# Design review of a nanobody against Darcynin

The starting design is a 123-residue nanobody (VHH) that sits against Darcynin, a protein from Pseudomonadota, through its CDR2 and CDR3 loops. All structures and binding outcomes here are computed, and none has been measured.

Target, possibly a single domain of the protein: MNTAPETVTLFMLVKANRSWLDASADERQRNIATHLAPLLTQYEGALRLRYFDTEFYSARISDIWIWEAANHAVWQGFTEALRDTPFWNDFFEIKEILQGVEAQHL

Starting design: QVQLVESGGGLVQAGGSLRLSCAASESISSLATMGWFRQAPGPEREFVATINFNFGLIYYRNSVKGRFTISRDNAKNTVYLQMNNMKPEDTAVYYCAASRWFPRERTGEYDYWGQGTQVTVSS

The predicted pose of the binder on its target:
Amino acid sequence: MNTAPETVTLFMLVKANRSWLDASADERQRNIATHLAPLLTQYEGALRLRYFDTEFYSARISDIWIWEAANHAVWQGFTEALRDTPFWNDFFEIKEILQGVEAQHL
Amino acid sequence: QVQLVESGGGLVQAGGSLRLSCAASESISSLATMGWFRQAPGPEREFVATINFNFGLIYYRNSVKGRFTISRDNAKNTVYLQMNNMKPEDTAVYYCAASRWFPRERTGEYDYWGQGTQVTVSS
């Protein structure tokens, strides 16, 4: 029954929209607390996030959100919920979502 | 490699207060999360508190809510744990931990650990 973990790693490449760039610190915090934090709490232990600010390196991609999900069902459930928030529909334009596996060799 | 150095441990009477500090060798803005865990006699470290810097989210173990406060000082690259109304069951070695991920309560999700500082609460 026990096999290698089937975790999936997703690289979400986004460009911040004017609605996010022009928001105050308080507005950003309020939207995080309202829309993102509940989802991160719901998926604790099954989904984790690492966040990179890339605006100084790319005009096309302002941020990369790296997600590690326990399996594809977790990723699907999370993204279905995320799609109903301003983070998917307003604050960021999702340019690409890449799936990869950790390389063992160069 | 991130190095974490705890300080502020010691002996305190029940009902007293103590403040722990954890200094990081890098800017804490380059770390996503820092937190505190503790280990009493026994095999496992238990979660105490965590703070996520990207989103400003703070989480506490239920048994310490209202008594313990986690905070940060970005200029000093330091995270604090203020422990008030301490109880004998708070006696443990307290460890600072950090991750470049958004983890919460699970020790296996933290990449960097301090050496620990002893906290003893006398009854």

Residues are numbered sequentially along each chain, not by an antibody scheme. In CDR2, binder Phe55 lies against target Ile32, Leu36, Leu40 and Leu49, and its backbone hydrogen-bonds to target Gln29. Binder Leu57 rests on target Ala37.

In CDR3, binder Trp101 covers target Arg48, Leu49, Arg50 and Glu68, while binder Phe102 touches target Leu40 and Leu49 and pairs its backbone with the latter. Binder Arg104, Glu105 and Arg106 meet the target loop at Glu44 and Gly45. Like charges lie close in places: binder Arg100 beside target Arg50, and binder Glu105 beside target Glu44.

Mutant 1. Y59I/E105R changes binder Tyr59, which grazes target Thr41, and binder Glu105, whose backbone bonds to target Glu44. Predicted affinity falls relative to the starting design. The mutant cannot be placed reliably, so no contacts explain why a seemingly favorable charge reversal does not pay off in this combination.

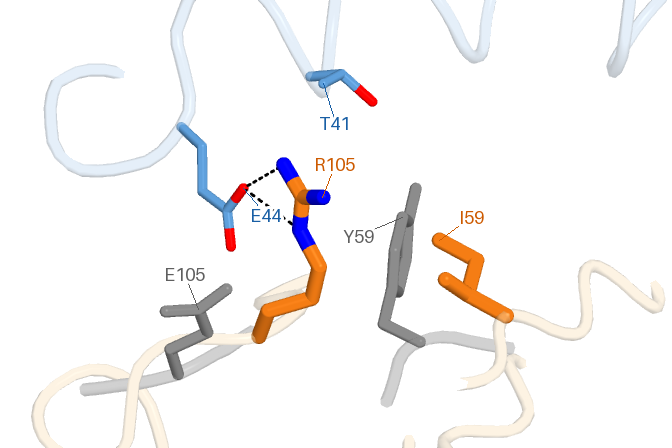
Y59I/E105R beside target Thr41 and Glu44, with old side chains in gray, new ones in orange and target residues in blue. These views use one predicted model apiece and draw its polar contacts as dashes; only those that persist from model to model count as bonds in the text.

Mutant 2. R104N/E109Y replaces binder Arg104, which rests on target Glu44, and binder Glu109, in faint contact with target Gly45 and Arg48. The pair is inferior to the starting design by the score. Its pose is uncertain, and the effects of the two edits cannot be separated.

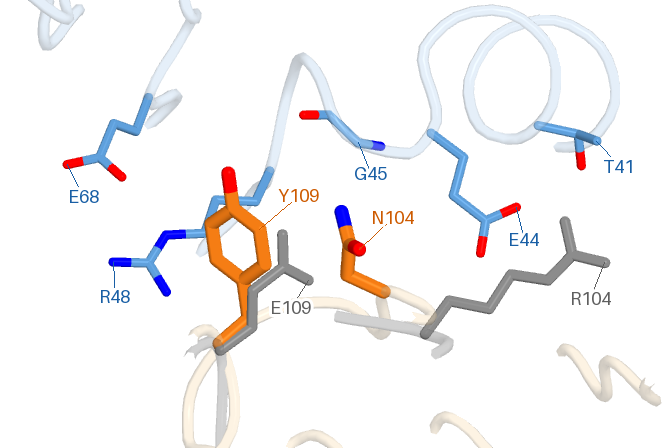
R104N/E109Y with target Glu44, Gly45, Arg48 and their neighbors.

Mutant 3. Y59R/R104K puts arginine at the binder position near target Thr41 and lysine at the one against target Glu44. This is predicted to weaken binding greatly. No dependable pose emerges. Lysine preserves the charge at 104, so the cause may be side-chain shape there or the exchange of a ring for a charge at 59.

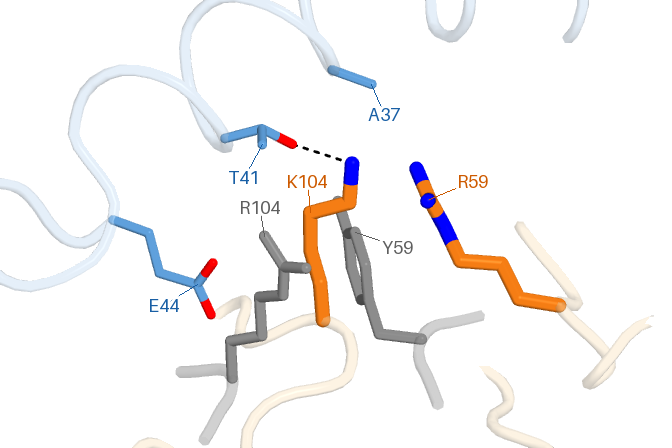
Y59R/R104K near target Ala37, Thr41 and Glu44.

Mutant 4. N54F/R106I alters binder Asn54, which just reaches target Tyr51, and binder Arg106, which lies on target Gly45. Predicted affinity is about unchanged, and the starting design stays. Binder Phe54 now presses against target Tyr51, binder Ile106 lies on target Glu44, and the binder backbone at 104 and 106 bonds to that glutamate. The added contacts bring no evident net gain.

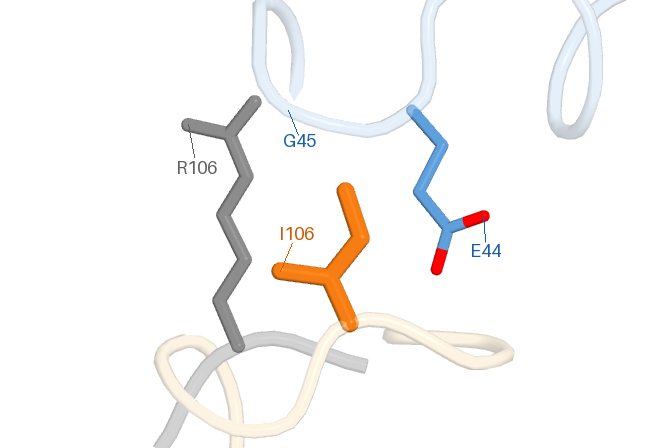
R106I beside target Glu44 and Gly45.

Mutant 5. E105D shortens the acidic binder residue that sits near target Glu44 and bonds to it through the backbone. The edit is expected to hurt and is dropped. There is no trustworthy pose to inspect. Aspartate keeps the negative charge and draws it closer to the main chain, which might disturb that bond or the loop's shape.

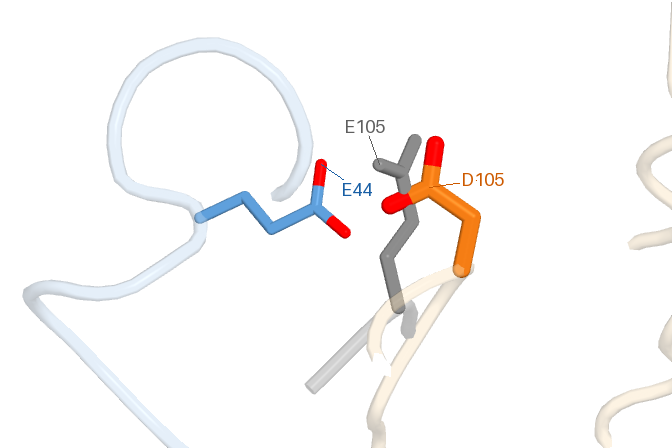
E105D next to target Glu44.

Mutant 6. R100D/W101D puts acids in place of binder Arg100, against target Arg50, and binder Trp101, across target Arg48, Leu49, Arg50 and Glu68. Predicted affinity falls sharply, leaving the starting design ahead. The binder finds no convincing placement. Charges complementary to the target arginines probably cannot replace the packing of the larger side chains.

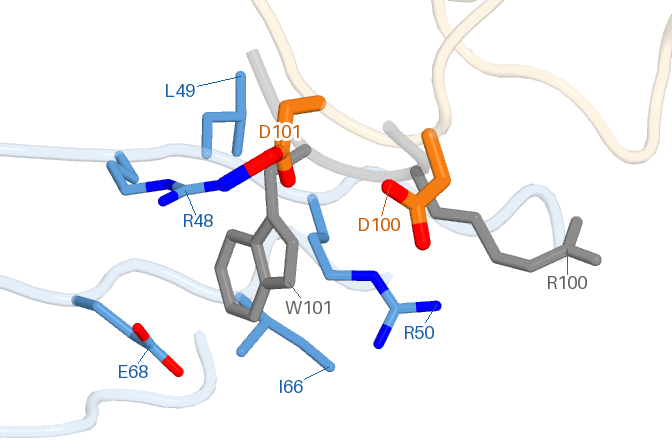
R100D/W101D with target Arg48, Leu49, Arg50, Ile66 and Glu68.

Mutant 7. G56N adds a side chain at binder Gly56, which skims target Gln29. The mutant is level with the starting design by the score and is not kept. Binder Asn56 makes only the same marginal contact, although the backbone of binder Arg104 gains a bond to target Glu44. Glycine appears dispensable here.

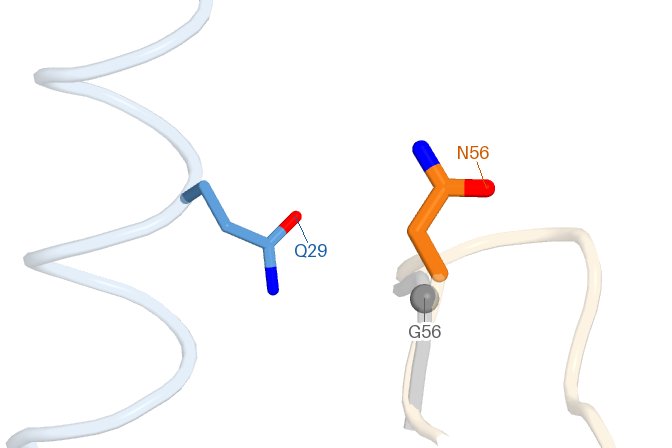
G56N beside target Gln29.

Mutant 8. R104V/R106L exchanges the binder arginines lying on target Glu44 and Gly45 for aliphatic residues. The pair is predicted to strengthen binding and becomes the best design so far. Both new residues lie against target Glu44 and bond to it through their backbones, and binder Phe55 gains contact with target Tyr51. The smaller side chains may let the loop settle around the glutamate, but similar bonds arose in mutant 4 without benefit, so they are an incomplete explanation.

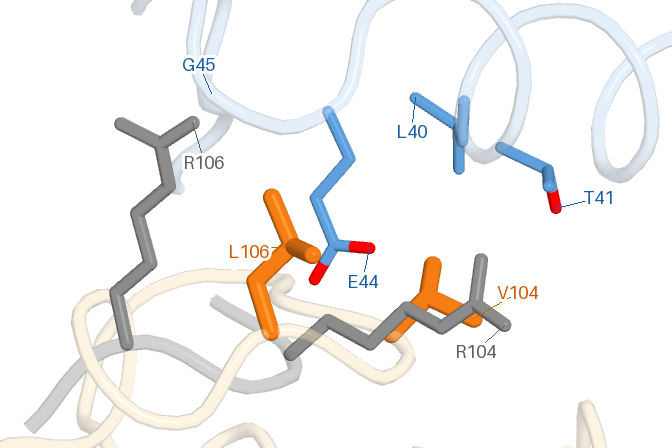
R104V/R106L with target Leu40, Thr41, Glu44 and Gly45.

Mutant 9. P103A replaces binder Pro103, which has only a glancing contact with target Glu44. Predicted affinity rises greatly, and the edit is carried forward. The alanine touches no more than the proline did. Elsewhere, binder Tyr59 hydrogen-bonds to target Thr41, binder Phe55 recovers its starting contacts with target Gln29 and Leu40, and binder Phe102 loses its packing against target Leu49. Removing proline's backbone constraint plausibly lets both loops seat better.

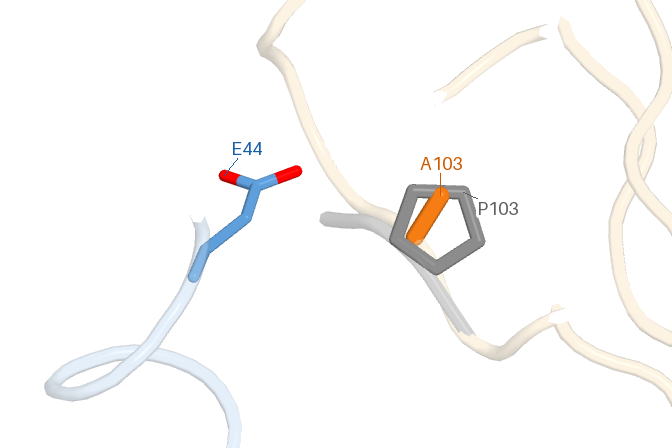
P103A near target Glu44.

Mutant 10. L57R/L106V changes binder Leu57, now against target Ile32 and Ala37, and binder Leu106, which touches and bonds to target Glu44. By the score, the mutant is far inferior to the best design so far. Its placement is unreliable. Arginine may be ill suited to that nonpolar helix face, though the shorter valine could also contribute.

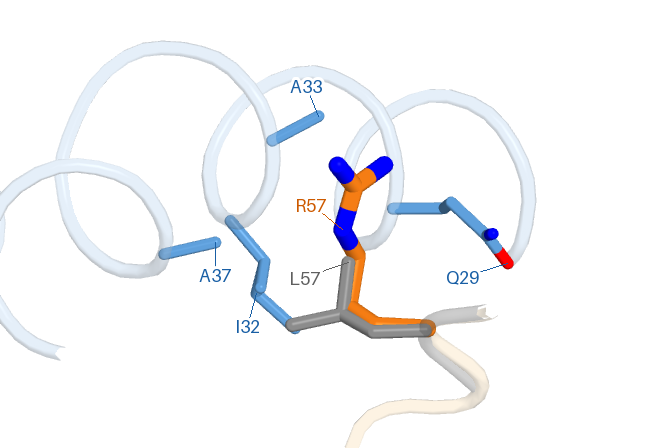
L57R with target Gln29, Ile32, Ala33 and Ala37.

Mutant 11. E105H removes the binder's negative charge beside target Glu44, at a position bonded to it through the backbone. It is expected neither to help nor to hurt, and is not adopted. Binder His105 keeps the backbone bond and adds a side-chain bond to the same glutamate. Repulsion between the acids was apparently a small cost at most.

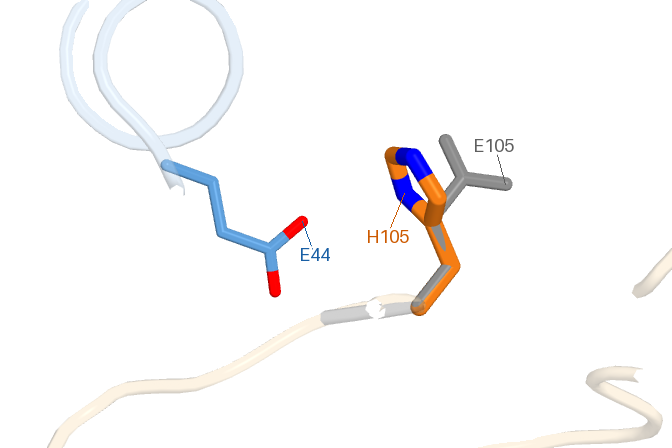
E105H beside target Glu44.

Mutant 12. G56S/R100N edits binder Gly56, at the edge of target Gln29, and binder Arg100, which lies on target Arg50 and now bonds to it through the backbone. Predicted affinity holds steady, and neither edit is kept. Binder Ser56 remains peripheral, while binder Asn100 keeps the packing without the bond. Relief of charge repulsion may offset that loss, or both may matter little.

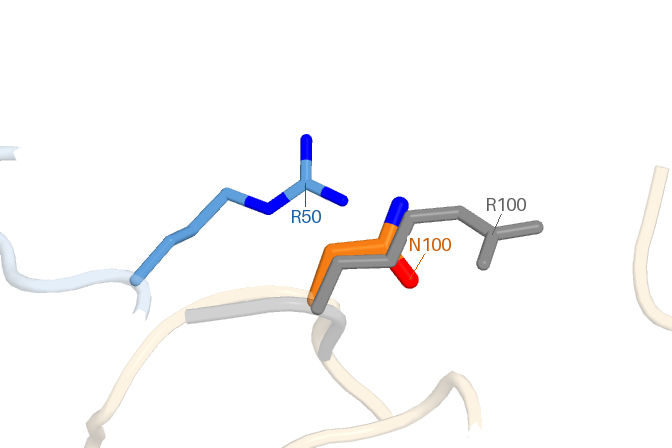
R100N next to target Arg50.

Mutant 13. G56W/E109F introduces large rings at binder Gly56, near target Gln29, and binder Glu109, which now touches target Glu44 and forms a salt bridge with target Arg48. Together they are expected to hurt badly. The binder shifts: its Trp56 finds no stable partner, its Phe109 lands on target Leu40, and its Phe55 loses target Gln29, Leu36 and Leu40. Fresh contacts, such as binder Phe102 on target Ile32, do not compensate. Bulk at one or both positions probably displaces the loops.

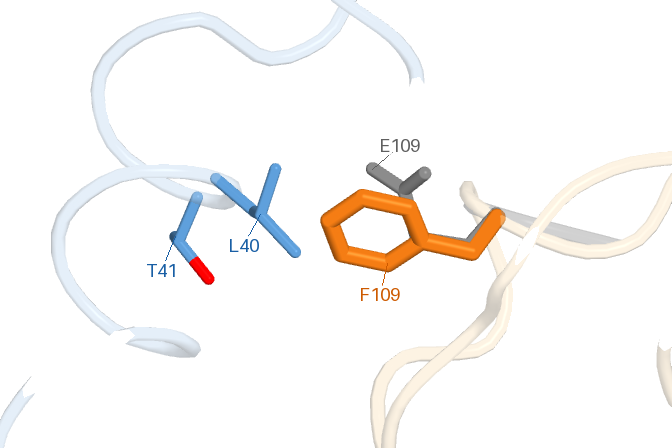
E109F near target Leu40 and Thr41, with the old binder overlaid on the new pose.

Mutant 14. Y59R/R100I replaces binder Tyr59, hydrogen-bonded to target Thr41, and binder Arg100, which touches and bonds to target Arg50. Binding is predicted to weaken, so both edits are discarded. Binder Arg59 still bonds to target Thr41, but binder Ile100 retains only packing, and binder Glu109 loses its salt bridge to target Arg48. Since mutant 12 tolerated losing the bond at 100, the missing ring at 59 is a plausible cause, though it is not isolated.

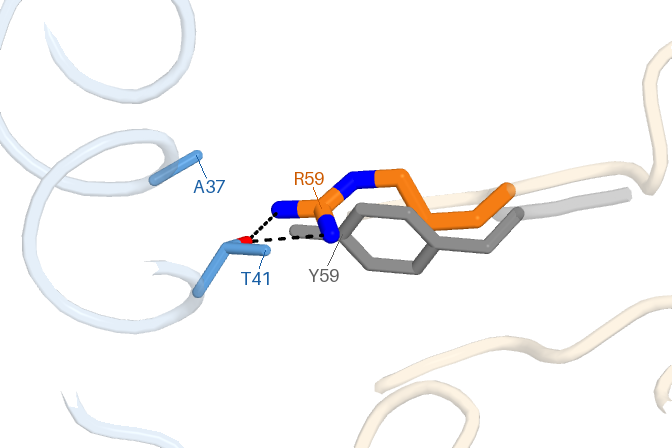
Y59R with target Ala37 and Thr41.

Mutant 15. G56N/F102Y changes binder Gly56, by target Gln29, and adds a hydroxyl to binder Phe102, which rests on target Leu40 and pairs backbones with target Leu49. The mutant is superior by the score and becomes the best design so far. Both positions keep their contacts, while binder Phe55 loses target Leu40 and binder Tyr59 loses its bond to target Thr41. The contacts do not explain the gain. G56N alone was neutral, which points toward the tyrosine, but that was on an earlier background.

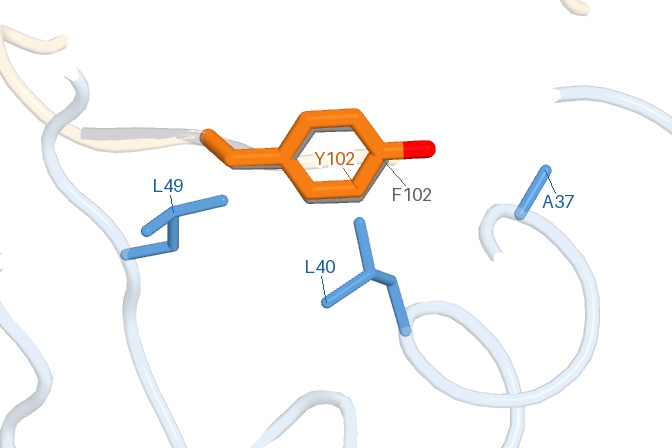
F102Y among target Ala37, Leu40 and Leu49.

Mutant 16. R100Y/Y102D alters binder Arg100, on target Arg50, and binder Tyr102, which meets target Leu40 and Leu49. Predicted affinity falls steeply. Binder Tyr100 still touches target Arg50 but has no bond to it. Binder Asp102 stays paired with target Leu49 and lies against it, yet leaves target Leu40, and binder Val104 and Glu109 lose interactions with target Glu44. A charge in place of a ring among leucines is the likely penalty, although both edits may count.

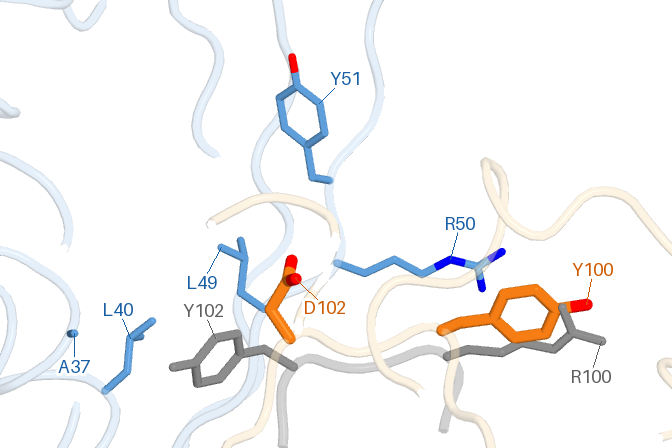
R100Y/Y102D with target Leu40, Leu49, Arg50 and nearby residues.

Mutant 17. Y59F/E109S removes the hydroxyl from binder Tyr59, now just brushing target Ala37 and Thr41, and shortens binder Glu109, which touches target Glu44 and bridges to target Arg48. The pair is expected to help, and both edits are kept. Binder Ser109 gives up the salt bridge and hydrogen-bonds to target Glu44, while binder Phe59 grazes target Thr41. Binder Phe55 loses its bond to target Gln29, and binder Leu57 leaves target Ala37. A neutral donor may suit the target glutamate better than another acid, but neither edit can be credited alone.

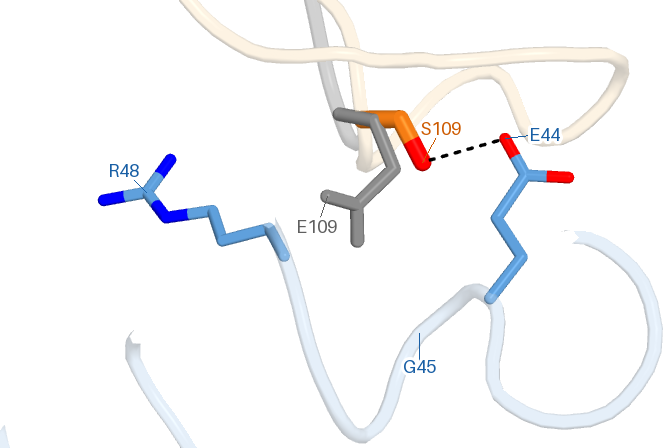
E109S beside target Glu44, Gly45 and Arg48.

Mutant 18. W101D replaces binder Trp101, which spans target Arg48, Leu49, Arg50, Ile66 and Glu68. This single edit is predicted to weaken binding severely and is rejected. Binder Asp101 contacts only target Arg48, forming a salt bridge, while CDR2 regains contacts with target Gln29, Ala37 and Leu40. The broad indole surface seems to be worth much more than the charge pair.

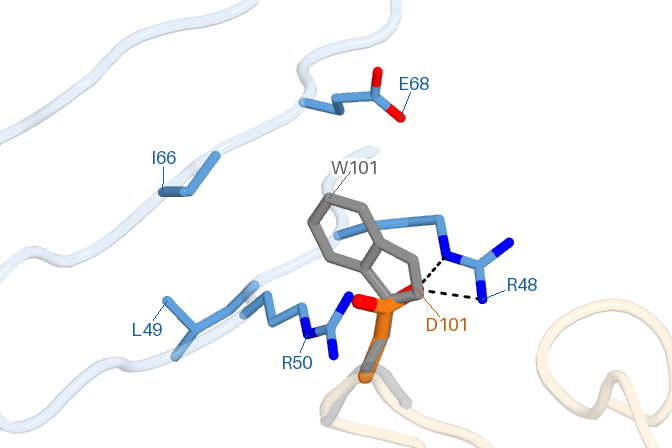
W101D with target Arg48, Leu49, Arg50, Ile66 and Glu68.

The best design overall is mutant 17, which carries G56N/Y59F/F102Y/P103A/R104V/R106L/E109S. Its predicted affinity is far above that of the starting design, and its interface is modelled with confidence.

Final design: QVQLVESGGGLVQAGGSLRLSCAASESISSLATMGWFRQAPGPEREFVATINFNFNLIFYRNSVKGRFTISRDNAKNTVYLQMNNMKPEDTAVYYCAASRWYAVELTGSYDYWGQGTQVTVSS

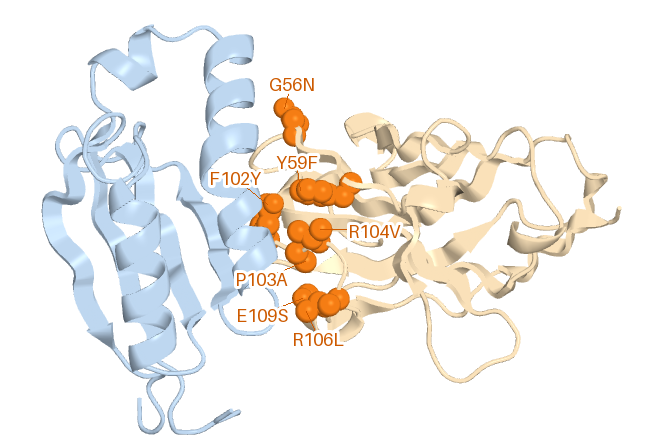
The whole final complex, with the target in pale blue, the binder in pale orange and side chains that differ from the start as orange spheres.

The predictions favor an interface built on aromatic residues. Binder Trp101 covers the target strands around Arg48 to Arg50, and binder Tyr102 lies on target Leu40 and Leu49 while pairing with the latter's backbone. Binder Phe55, never varied here, fills the nonpolar patch of target Ile32, Leu36, Leu49 and Trp65, with binder Leu57 alongside on target Ile32.

Around target Glu44, the favored arrangement uses hydrogen bonds without an opposing charge. These come from the binder backbone at 104 to 106, with valine at 104 and leucine at 106, and from binder Ser109. Alanine in place of proline at binder 103 gives the clearest predicted gain from a single edit, despite scarcely touching the target. On the binder, position 105 accepts glutamate or histidine, 56 accepts glycine, serine or asparagine, and 59 fares best with an aromatic ring.

The predictions argue directly against aspartate at binder 101 or 105. With less certainty, because the edits came in pairs, they also disfavor aspartate at binder 102, arginine at 57 or 59, and bulky rings at 56 or 109. Matching the target's charges at the expense of packing is not expected to help.